Nanobody substitutions against a bacterial DUF4258 domain-containing protein

The most distinctive residue of the site was an arginine in a target loop, set directly after a pair of aspartates and met by several nanobody side chains at once. The target was a bacterial DUF4258 domain-containing protein. Every structure and binding effect described here came from computation, and none should be taken as an experimental result.

Target sequence: MHSHRFDRPIRITAHARNRMIERGIDEILLQDLIETGEVRHKDDRRLWIAKCYPQRNDNLVCAAAALESALVIKTLMHHFSWEKKP

Starting nanobody: QVKLEESGGGLVQAGGSLRLSCAASGSSFINLIMGWFRQAPGKEREFVADISSKDKTIYYADSVKGRFTIYRDNYKNTVYLQMNSLKPEDTAVYYCNALSIKLGRHYWGQGTQVTVSS

Co-folded model of the target and the binder:
Amino acid sequence: MHSHRFDRPIRITAHARNRMIERGIDEILLQDLIETGEVRHKDDRRLWIAKCYPQRNDNLVCAAAALESALVIKTLMHHFSWEKKP
Amino acid sequence: QVKLEESGGGLVQAGGSLRLSCAASGSSFINLIMGWFRQAPGKEREFVADISSKDKTIYYADSVKGRFTIYRDNYKNTVYLQMNSLKPEDTAVYYCNALSIKLGRHYWGQGTQVTVSS
Repeated sequence: MHSHRFDRPIRITAHARNRMIERGIDEILLQDLIETGEVRHKDDRRLWIAKCYPQRNDNLVCAAAALESALVIKTLMHHFSWEKKP
Repeated sequence: QVKLEESGGGLVQAGGSLRLSCAASGSSFINLIMGWFRQAPGKEREFVADISSKDKTIYYADSVKGRFTIYRDNYKNTVYLQMNSLKPEDTAVYYCNALSIKLGRHYWGQGTQVTVSS
């Protein structure tokens, strides 16, 4: 997987893969989330990417990521709200 | 708006050294993650190195670790890439990149050619 938005390979941690399975998030959805979702930075390296998917009942879908030599997906969240960030 | 101007590319023999420079203007430099990417003919653009502003974290691509050093001068609004022990595989156009954390935007330089001869 590669992100054109961040010009980096996408690396998914084992933890994030487990969350994807638990929450019904496949790689197609994850790719779309990364390329088109709303980005907010926690600091220089840590960011959240979130998007609403109208066909889902557990919005928002959010990735927590680290900007390194790859874009490292640390976890996936659902029922995410910008007001209740982890 | 961030404007980036790269310099320092050229032709060098294998084993040699070059230093690339990238001057940034327009936005507060202290809020930018500064970095370098490269693109060889027929290949996708690849990450080389970057340096954050506030926490000073640095990342390198595995292919350049131990040979390249990134550093920044916040007084000159400039980022540098010191390239040592150059190999023919390092031949590429090198692009300066700035990420504005506040805006979530990437800015790109025009690129500077580095050619490493055998």

Numbering runs sequentially along each chain rather than by an antibody scheme, and every substitution was in the binder. In the starting model that arginine, target Arg45, was held by the binder's CDR2: Asp50 formed salt bridges with it and with target Arg8, Thr57 hydrogen-bonded to it, and Tyr59 packed against it. The binder's framework covered target Asp7 with Phe37, Trp108 and its own Arg45.

1. Introducing glutamine in place of Ile58 and histidine in place of Tyr59, both in CDR2, brought a large decline in predicted binding. Ile58 had only grazed target Arg45, whereas Tyr59 had rested against target Arg45 and Glu68. The candidate could not be placed reliably on the target. A smaller, more polar ring may have covered those long side chains poorly, but neither substitution was tested alone.

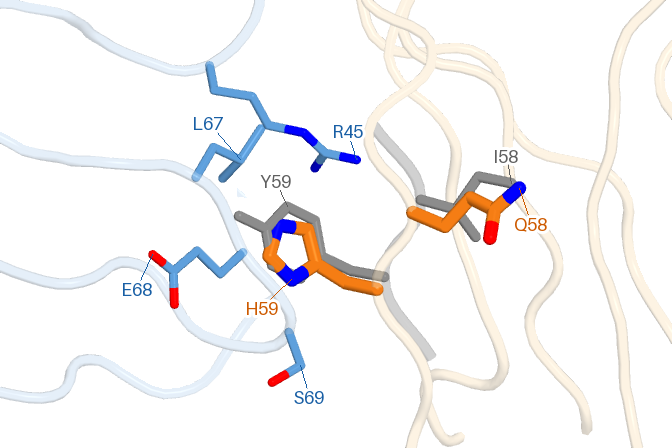
Histidine in place of Tyr59 and glutamine in place of Ile58 near target Arg45 and Glu68, with old side chains gray, new ones orange and target residues blue. These views use one predicted model apiece and draw its polar contacts as dashes; the discussion ignores those that don't recur across predictions.

2. The prediction for aspartate in place of Ser52 and asparagine in place of Tyr59 was a large loss of binding. Ser52, in CDR2, had sat against target Asp44. No dependable model of the complex emerged, but an aspartate there would have put like charges together, while asparagine removed the ring at 59. Either could have contributed.

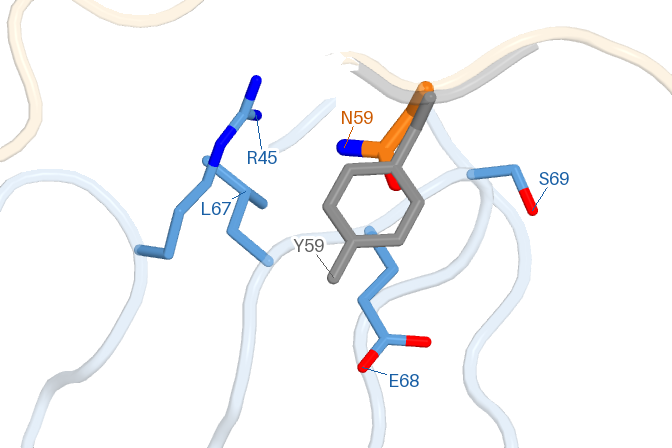
Asparagine in place of Tyr59, with target Arg45, Leu67, Glu68 and Ser69.

3. With arginine in place of Ile30 in CDR1 and leucine in place of Ile101 in CDR3, the binder was predicted to bind more tightly. Position 30 made no lasting contact in either form. Leu101 kept the isoleucine's packing on target His41 and Asp44 and also reached Asp43, perhaps because leucine branches farther from the backbone. That made it the likelier contributor, although an arginine could favor an acidic patch from a distance. Both were carried forward in the new running best.

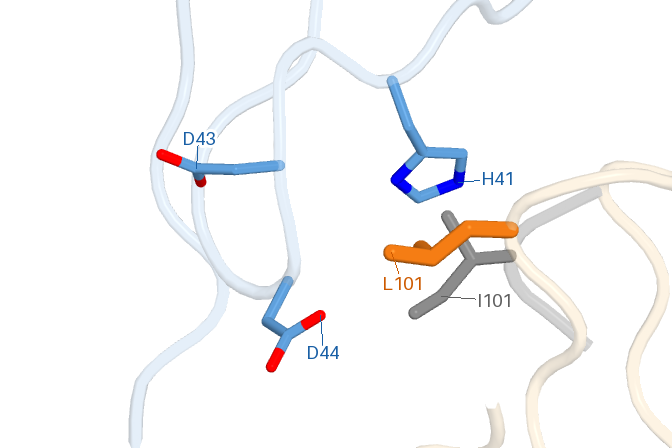
Leucine in place of Ile101, with target His41, Asp43 and Asp44.

4. Putting arginine in place of Ser53 and serine in place of Tyr59 produced a steep decline in modelled binding. In the running best, Ser53 of CDR2 hydrogen-bonded to target Asp44 through both backbone and side chain, and Tyr59 lay across target Arg45, Glu68 and Ser69. The candidate's position was uncertain. Arginine offered a complementary charge but may have been too long for so close a contact, and serine could hardly replace the ring's surface.

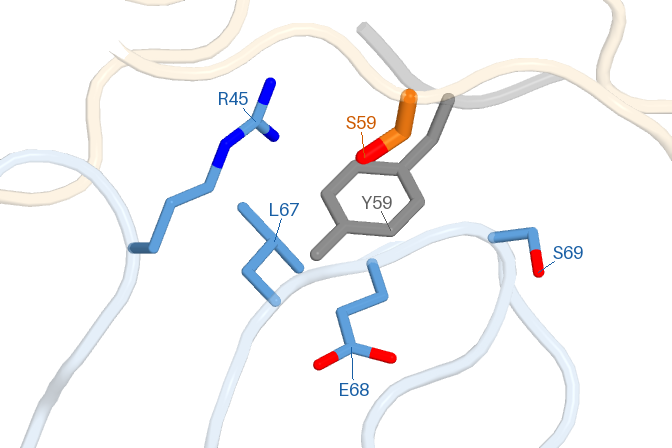
Serine in place of Tyr59, with target Arg45, Leu67, Glu68 and Ser69.

5. The computed verdict on phenylalanine in place of Tyr59 was essentially no change in binding. The ring still packed on target Arg45 and Glu68, though no longer on Ser69, and the binder's Arg45 regained the starting model's salt bridge with target Asp7. This single substitution suggested that the hydroxyl was dispensable as long as the ring remained. The running best kept its tyrosine.

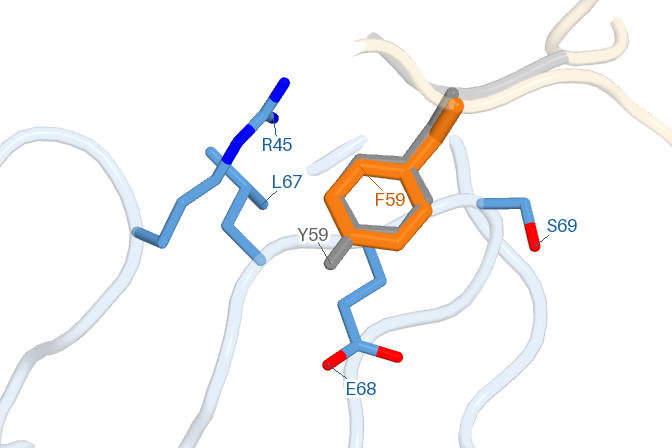
Phenylalanine in place of Tyr59, with target Arg45, Leu67, Glu68 and Ser69.

6. With asparagine in place of Asp50 and isoleucine in place of Leu99, the binder was expected to bind far less tightly. Asp50 had paired with target Arg8 and Arg45, while Leu99, in CDR3, only brushed target His41 and Leu67. No convincing complex was obtained. Asparagine has nearly the shape of aspartate without the charge, so lost salt bridges were the natural suspect, though the isoleucine could not be cleared.

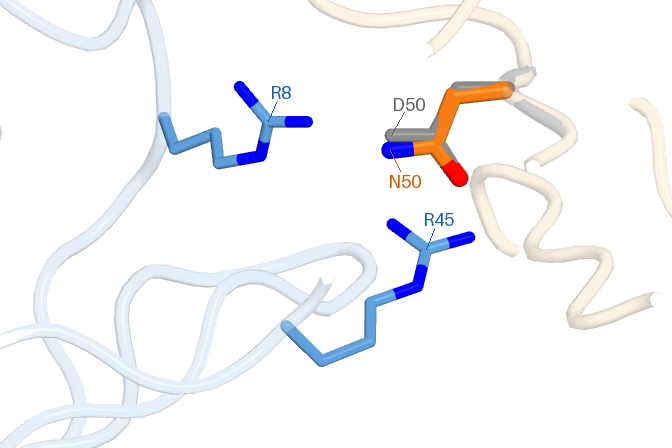
Asparagine in place of Asp50, superposed on the earlier pose, with target Arg8 and Arg45.

7. Introducing proline in place of Ile33, arginine in place of Ser53, phenylalanine in place of Tyr59 and isoleucine in place of Leu99 gave a large drop in predicted binding. The model settled on no clear arrangement. Since Phe59 had been tolerated alone, suspicion fell on the others. Proline might have distorted CDR1 where Ile33 packed on target Asp44, and arginine removed the hydroxyl that Ser53 offered that same aspartate.

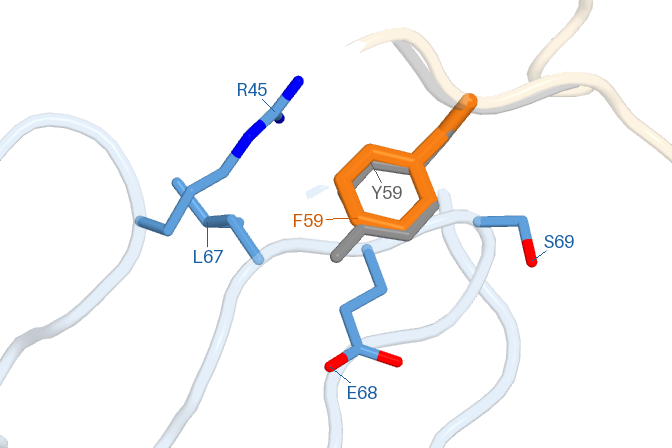
Phenylalanine in place of Tyr59, superposed on the earlier pose, with target Arg45, Glu68 and Ser69.

8. For arginine in place of Ser52 and asparagine in place of Leu101, the prediction was a heavy loss of binding. Both original residues had packed on target Asp44, and Leu101 also covered target His41 and Asp43. The candidate's placement was unreliable. Arginine may have crowded a space that suited serine, and asparagine exchanged a hydrophobic surface for a polar one.

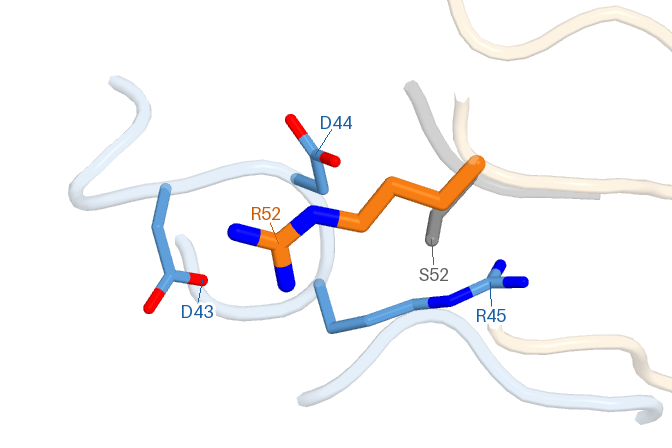
Arginine in place of Ser52, superposed on the earlier pose, with target Asp43, Asp44 and Arg45.

9. With serine in place of Asp50, leucine in place of Ser52, glycine in place of Tyr59 and isoleucine in place of Leu99, the binder was predicted to bind much more weakly. This stripped away both the charge and the ring that had held target Arg45, and added bulk beside target Asp44. With no trustworthy structure, the blame could not be divided.

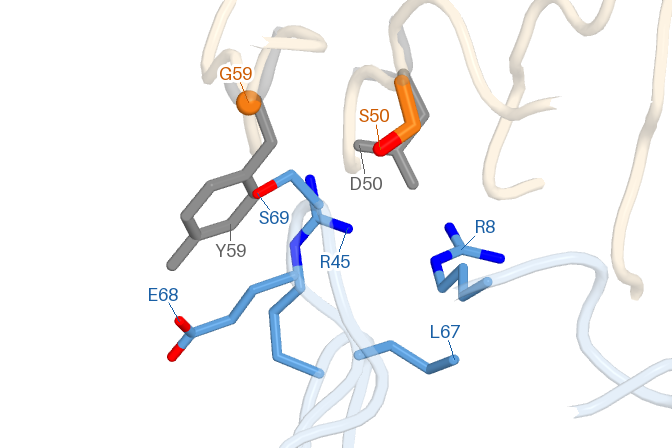
Glycine in place of Tyr59 and serine in place of Asp50, superposed on the earlier pose, with target Arg8, Arg45 and Glu68.

10. Introducing glutamate in place of Leu101 caused a large decline in computed binding. Here one substitution was enough to leave the complex undefined. The leucine had lain against target His41, Asp43 and Asp44, so glutamate probably suffered both from repulsion by the aspartates and from the cost of burying a charge.

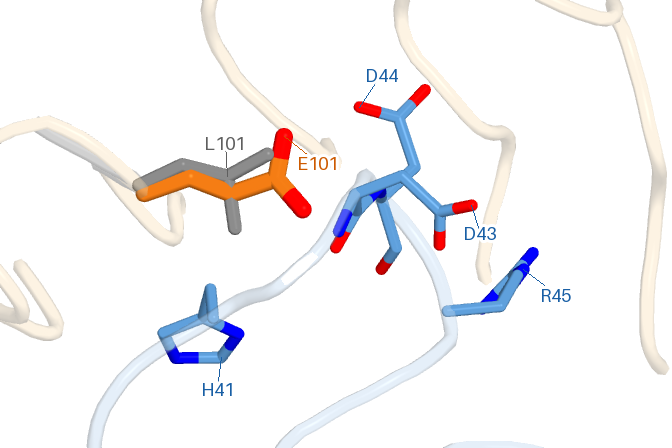
Glutamate in place of Leu101, superposed on the earlier pose, with target His41, Asp43, Asp44 and Arg45.

11. The prediction for tyrosine in place of Asp50 and serine in place of Tyr59 was a large loss of binding. Aromatic rings can stack on arginines, but one at 50 evidently did not make up for removing both the carboxylate between target Arg8 and Arg45 and the ring at 59. The model offered no credible placement from which to separate the effects.

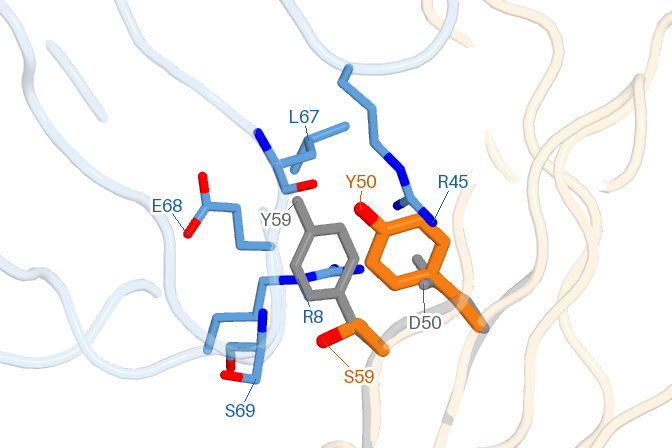
Tyrosine in place of Asp50 and serine in place of Tyr59, superposed on the earlier pose, with target Arg8, Arg45 and Glu68.

12. With valine in place of Gly104 in CDR3, the binder was predicted to bind far more tightly. Glycine had made no persistent contact, whereas valine packed on target Arg5, Phe6 and Val39, apparently covering a largely nonpolar patch that had gone unused. Elsewhere, binder Ser52 and the backbone of Asp55 gained hydrogen bonds to target Asp44, while Ile33 drew away from it. The salt bridge from binder Arg45 to target Asp7 also returned. This candidate became the running best.

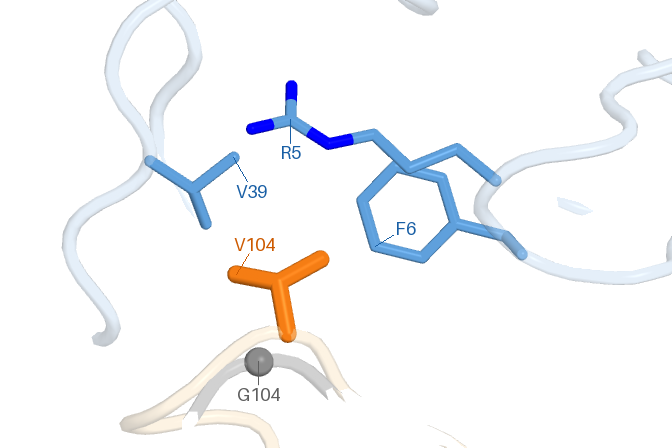
Valine in place of Gly104, with the earlier binder superposed on the new pose, beside target Arg5, Phe6 and Val39.

13. Introducing threonine in place of Ile33 and asparagine in place of Tyr59 led to a decline in predicted binding. Position 33 touched the target only lightly either way, though threonine no longer reached target Leu67. Asn59 kept contact with target Glu68 but lost Arg45 and Ser69, which pointed to the missing ring as the likelier cause. Unlike the earlier Asn59 candidate, this one still gave an interpretable complex, possibly helped by Val104.

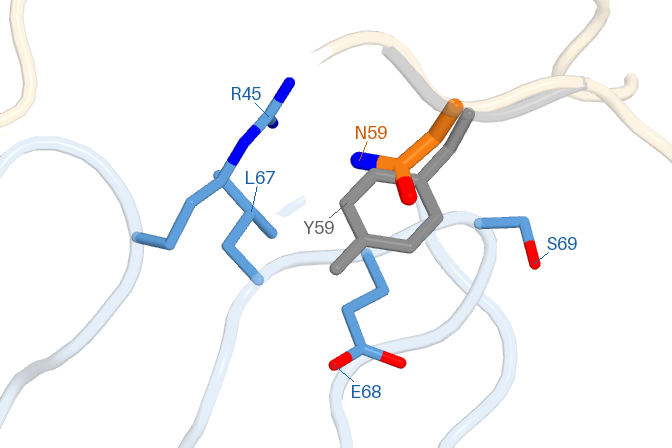
Asparagine in place of Tyr59, with target Arg45, Leu67, Glu68 and Ser69.

14. The computed result for methionine in place of Ser52, valine in place of Thr57, phenylalanine in place of Tyr59 and tyrosine in place of His106 was a large loss of binding. Ser52 had hydrogen-bonded to target Asp44 and Thr57 to target Arg45, and neither new side chain had a hydroxyl to do so. His106, in CDR3, had bonded to the backbone of target Arg5 and packed on Phe6. No reliable structure showed which change mattered most.

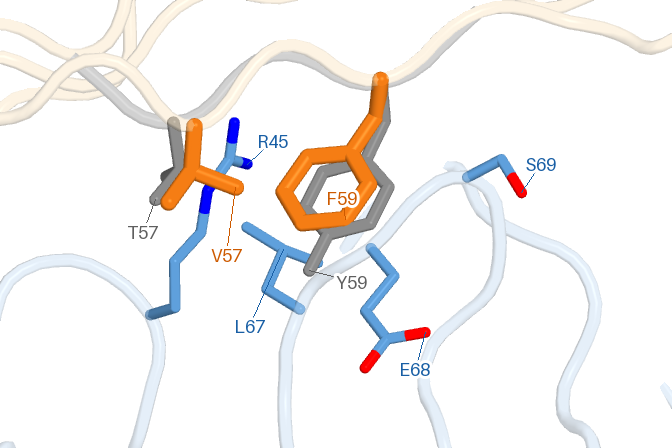
Phenylalanine in place of Tyr59 and valine in place of Thr57, superposed on the earlier pose, with target Arg45 and Glu68.

15. With serine in place of Thr57 and phenylalanine in place of Leu99, the binder was expected to bind more tightly. Serine preserved the backbone and side-chain hydrogen bonds to target Arg45. Where Leu99 had merely skimmed target Leu67, phenylalanine packed on both Leu67 and Phe6, and binder Leu101 now reached target Arg45 and Leu47. Better hydrophobic filling was the plausible explanation, although the substitutions were not separated. Both entered the running best.

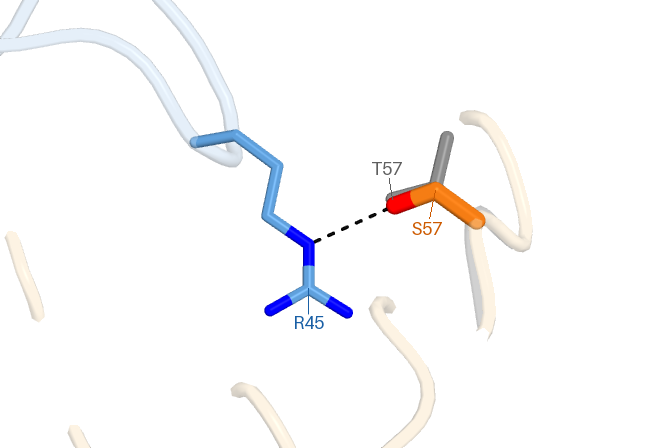
Serine in place of Thr57, with target Arg45.

16. Introducing phenylalanine in place of Leu32, glycine in place of Lys56, threonine in place of Ser100 and threonine in place of Leu103 improved predicted binding. None of these positions, spread over all three CDRs, touched the target consistently before or after, so direct contacts did not explain the gain. The loops may have settled differently: binder Ile33 and Lys54 now packed on target Asp44, Ser52 no longer did, and Leu101 reached target Phe6. All four were carried forward.

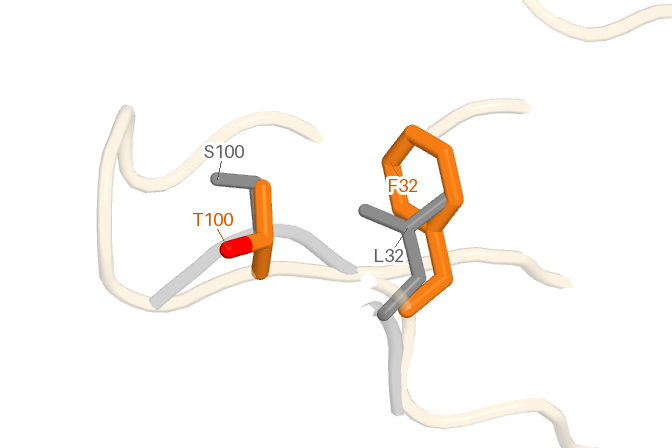
Phenylalanine in place of Leu32 and threonine in place of Ser100, with no target residue close enough to be drawn.

17. The prediction for glutamine in place of Asp50 and tyrosine in place of Phe99 was a large loss of binding. Gln50 hydrogen-bonded to target Arg8 and the backbone of Leu67, but the salt bridges were gone, and binder Ile33 and Ser57 also let go of target Arg45. Tyr99 stayed on target Leu67 and traded Phe6 for packing and a hydrogen bond with His41. Binder Ser52 and Ser53 gained contacts with target Asp44. The new contacts apparently could not repay the lost charge pairing, though the tyrosine may have shared the blame.

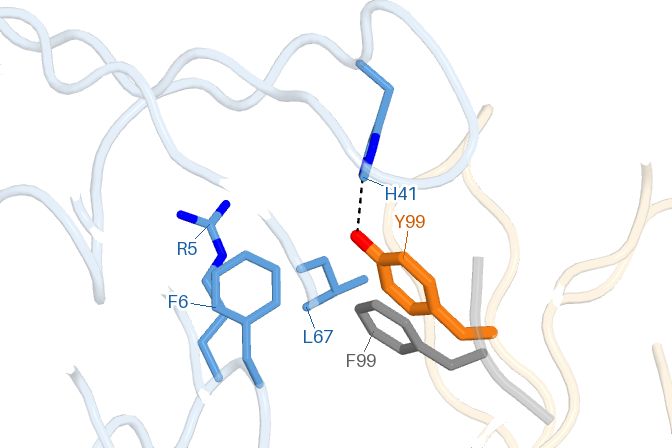
Tyrosine in place of Phe99, with target Arg5, Phe6, His41 and Leu67.

The best design overall was candidate 16, which had a confidently modelled interface and was predicted to bind far better than the start. It carried Arg30, Phe32, Gly56, Ser57, Phe99, Thr100, Leu101, Thr103 and Val104.

Final nanobody: QVKLEESGGGLVQAGGSLRLSCAASGSSFRNFIMGWFRQAPGKEREFVADISSKDGSIYYADSVKGRFTIYRDNYKNTVYLQMNSLKPEDTAVYYCNAFTLKTVRHYWGQGTQVTVSS

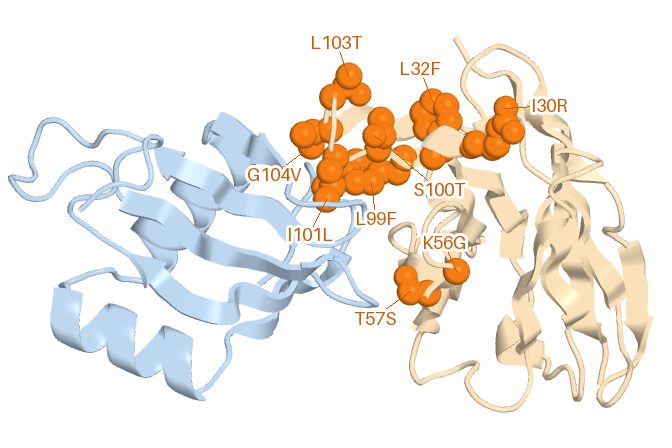
The final complex, with the target pale blue, the binder pale orange and side chains that differ from the start as orange spheres.

Against this target, the predictions favored a firm hold on its Arg45: aspartate at binder position 50, shared with target Arg8, a small hydroxyl residue at 57, and tyrosine or phenylalanine at 59. Beside target Asp44 they favored keeping serine at 52 and 53. In CDR3 they favored hydrophobic side chains, most clearly valine at 104 against target Arg5, Phe6 and Val39, along with phenylalanine at 99 on target Phe6 and Leu67, and leucine at 101 over target His41, Asp44 and Leu47. The framework contacts with target Asp7 and Arg8 remained in the final model but were never varied.

The clearest thing to avoid was an acidic residue at 101. Every candidate that removed the charge at 50, replaced the six-membered ring at 59 or enlarged 52 or 53 was also predicted to bind worse, although those substitutions always came with others.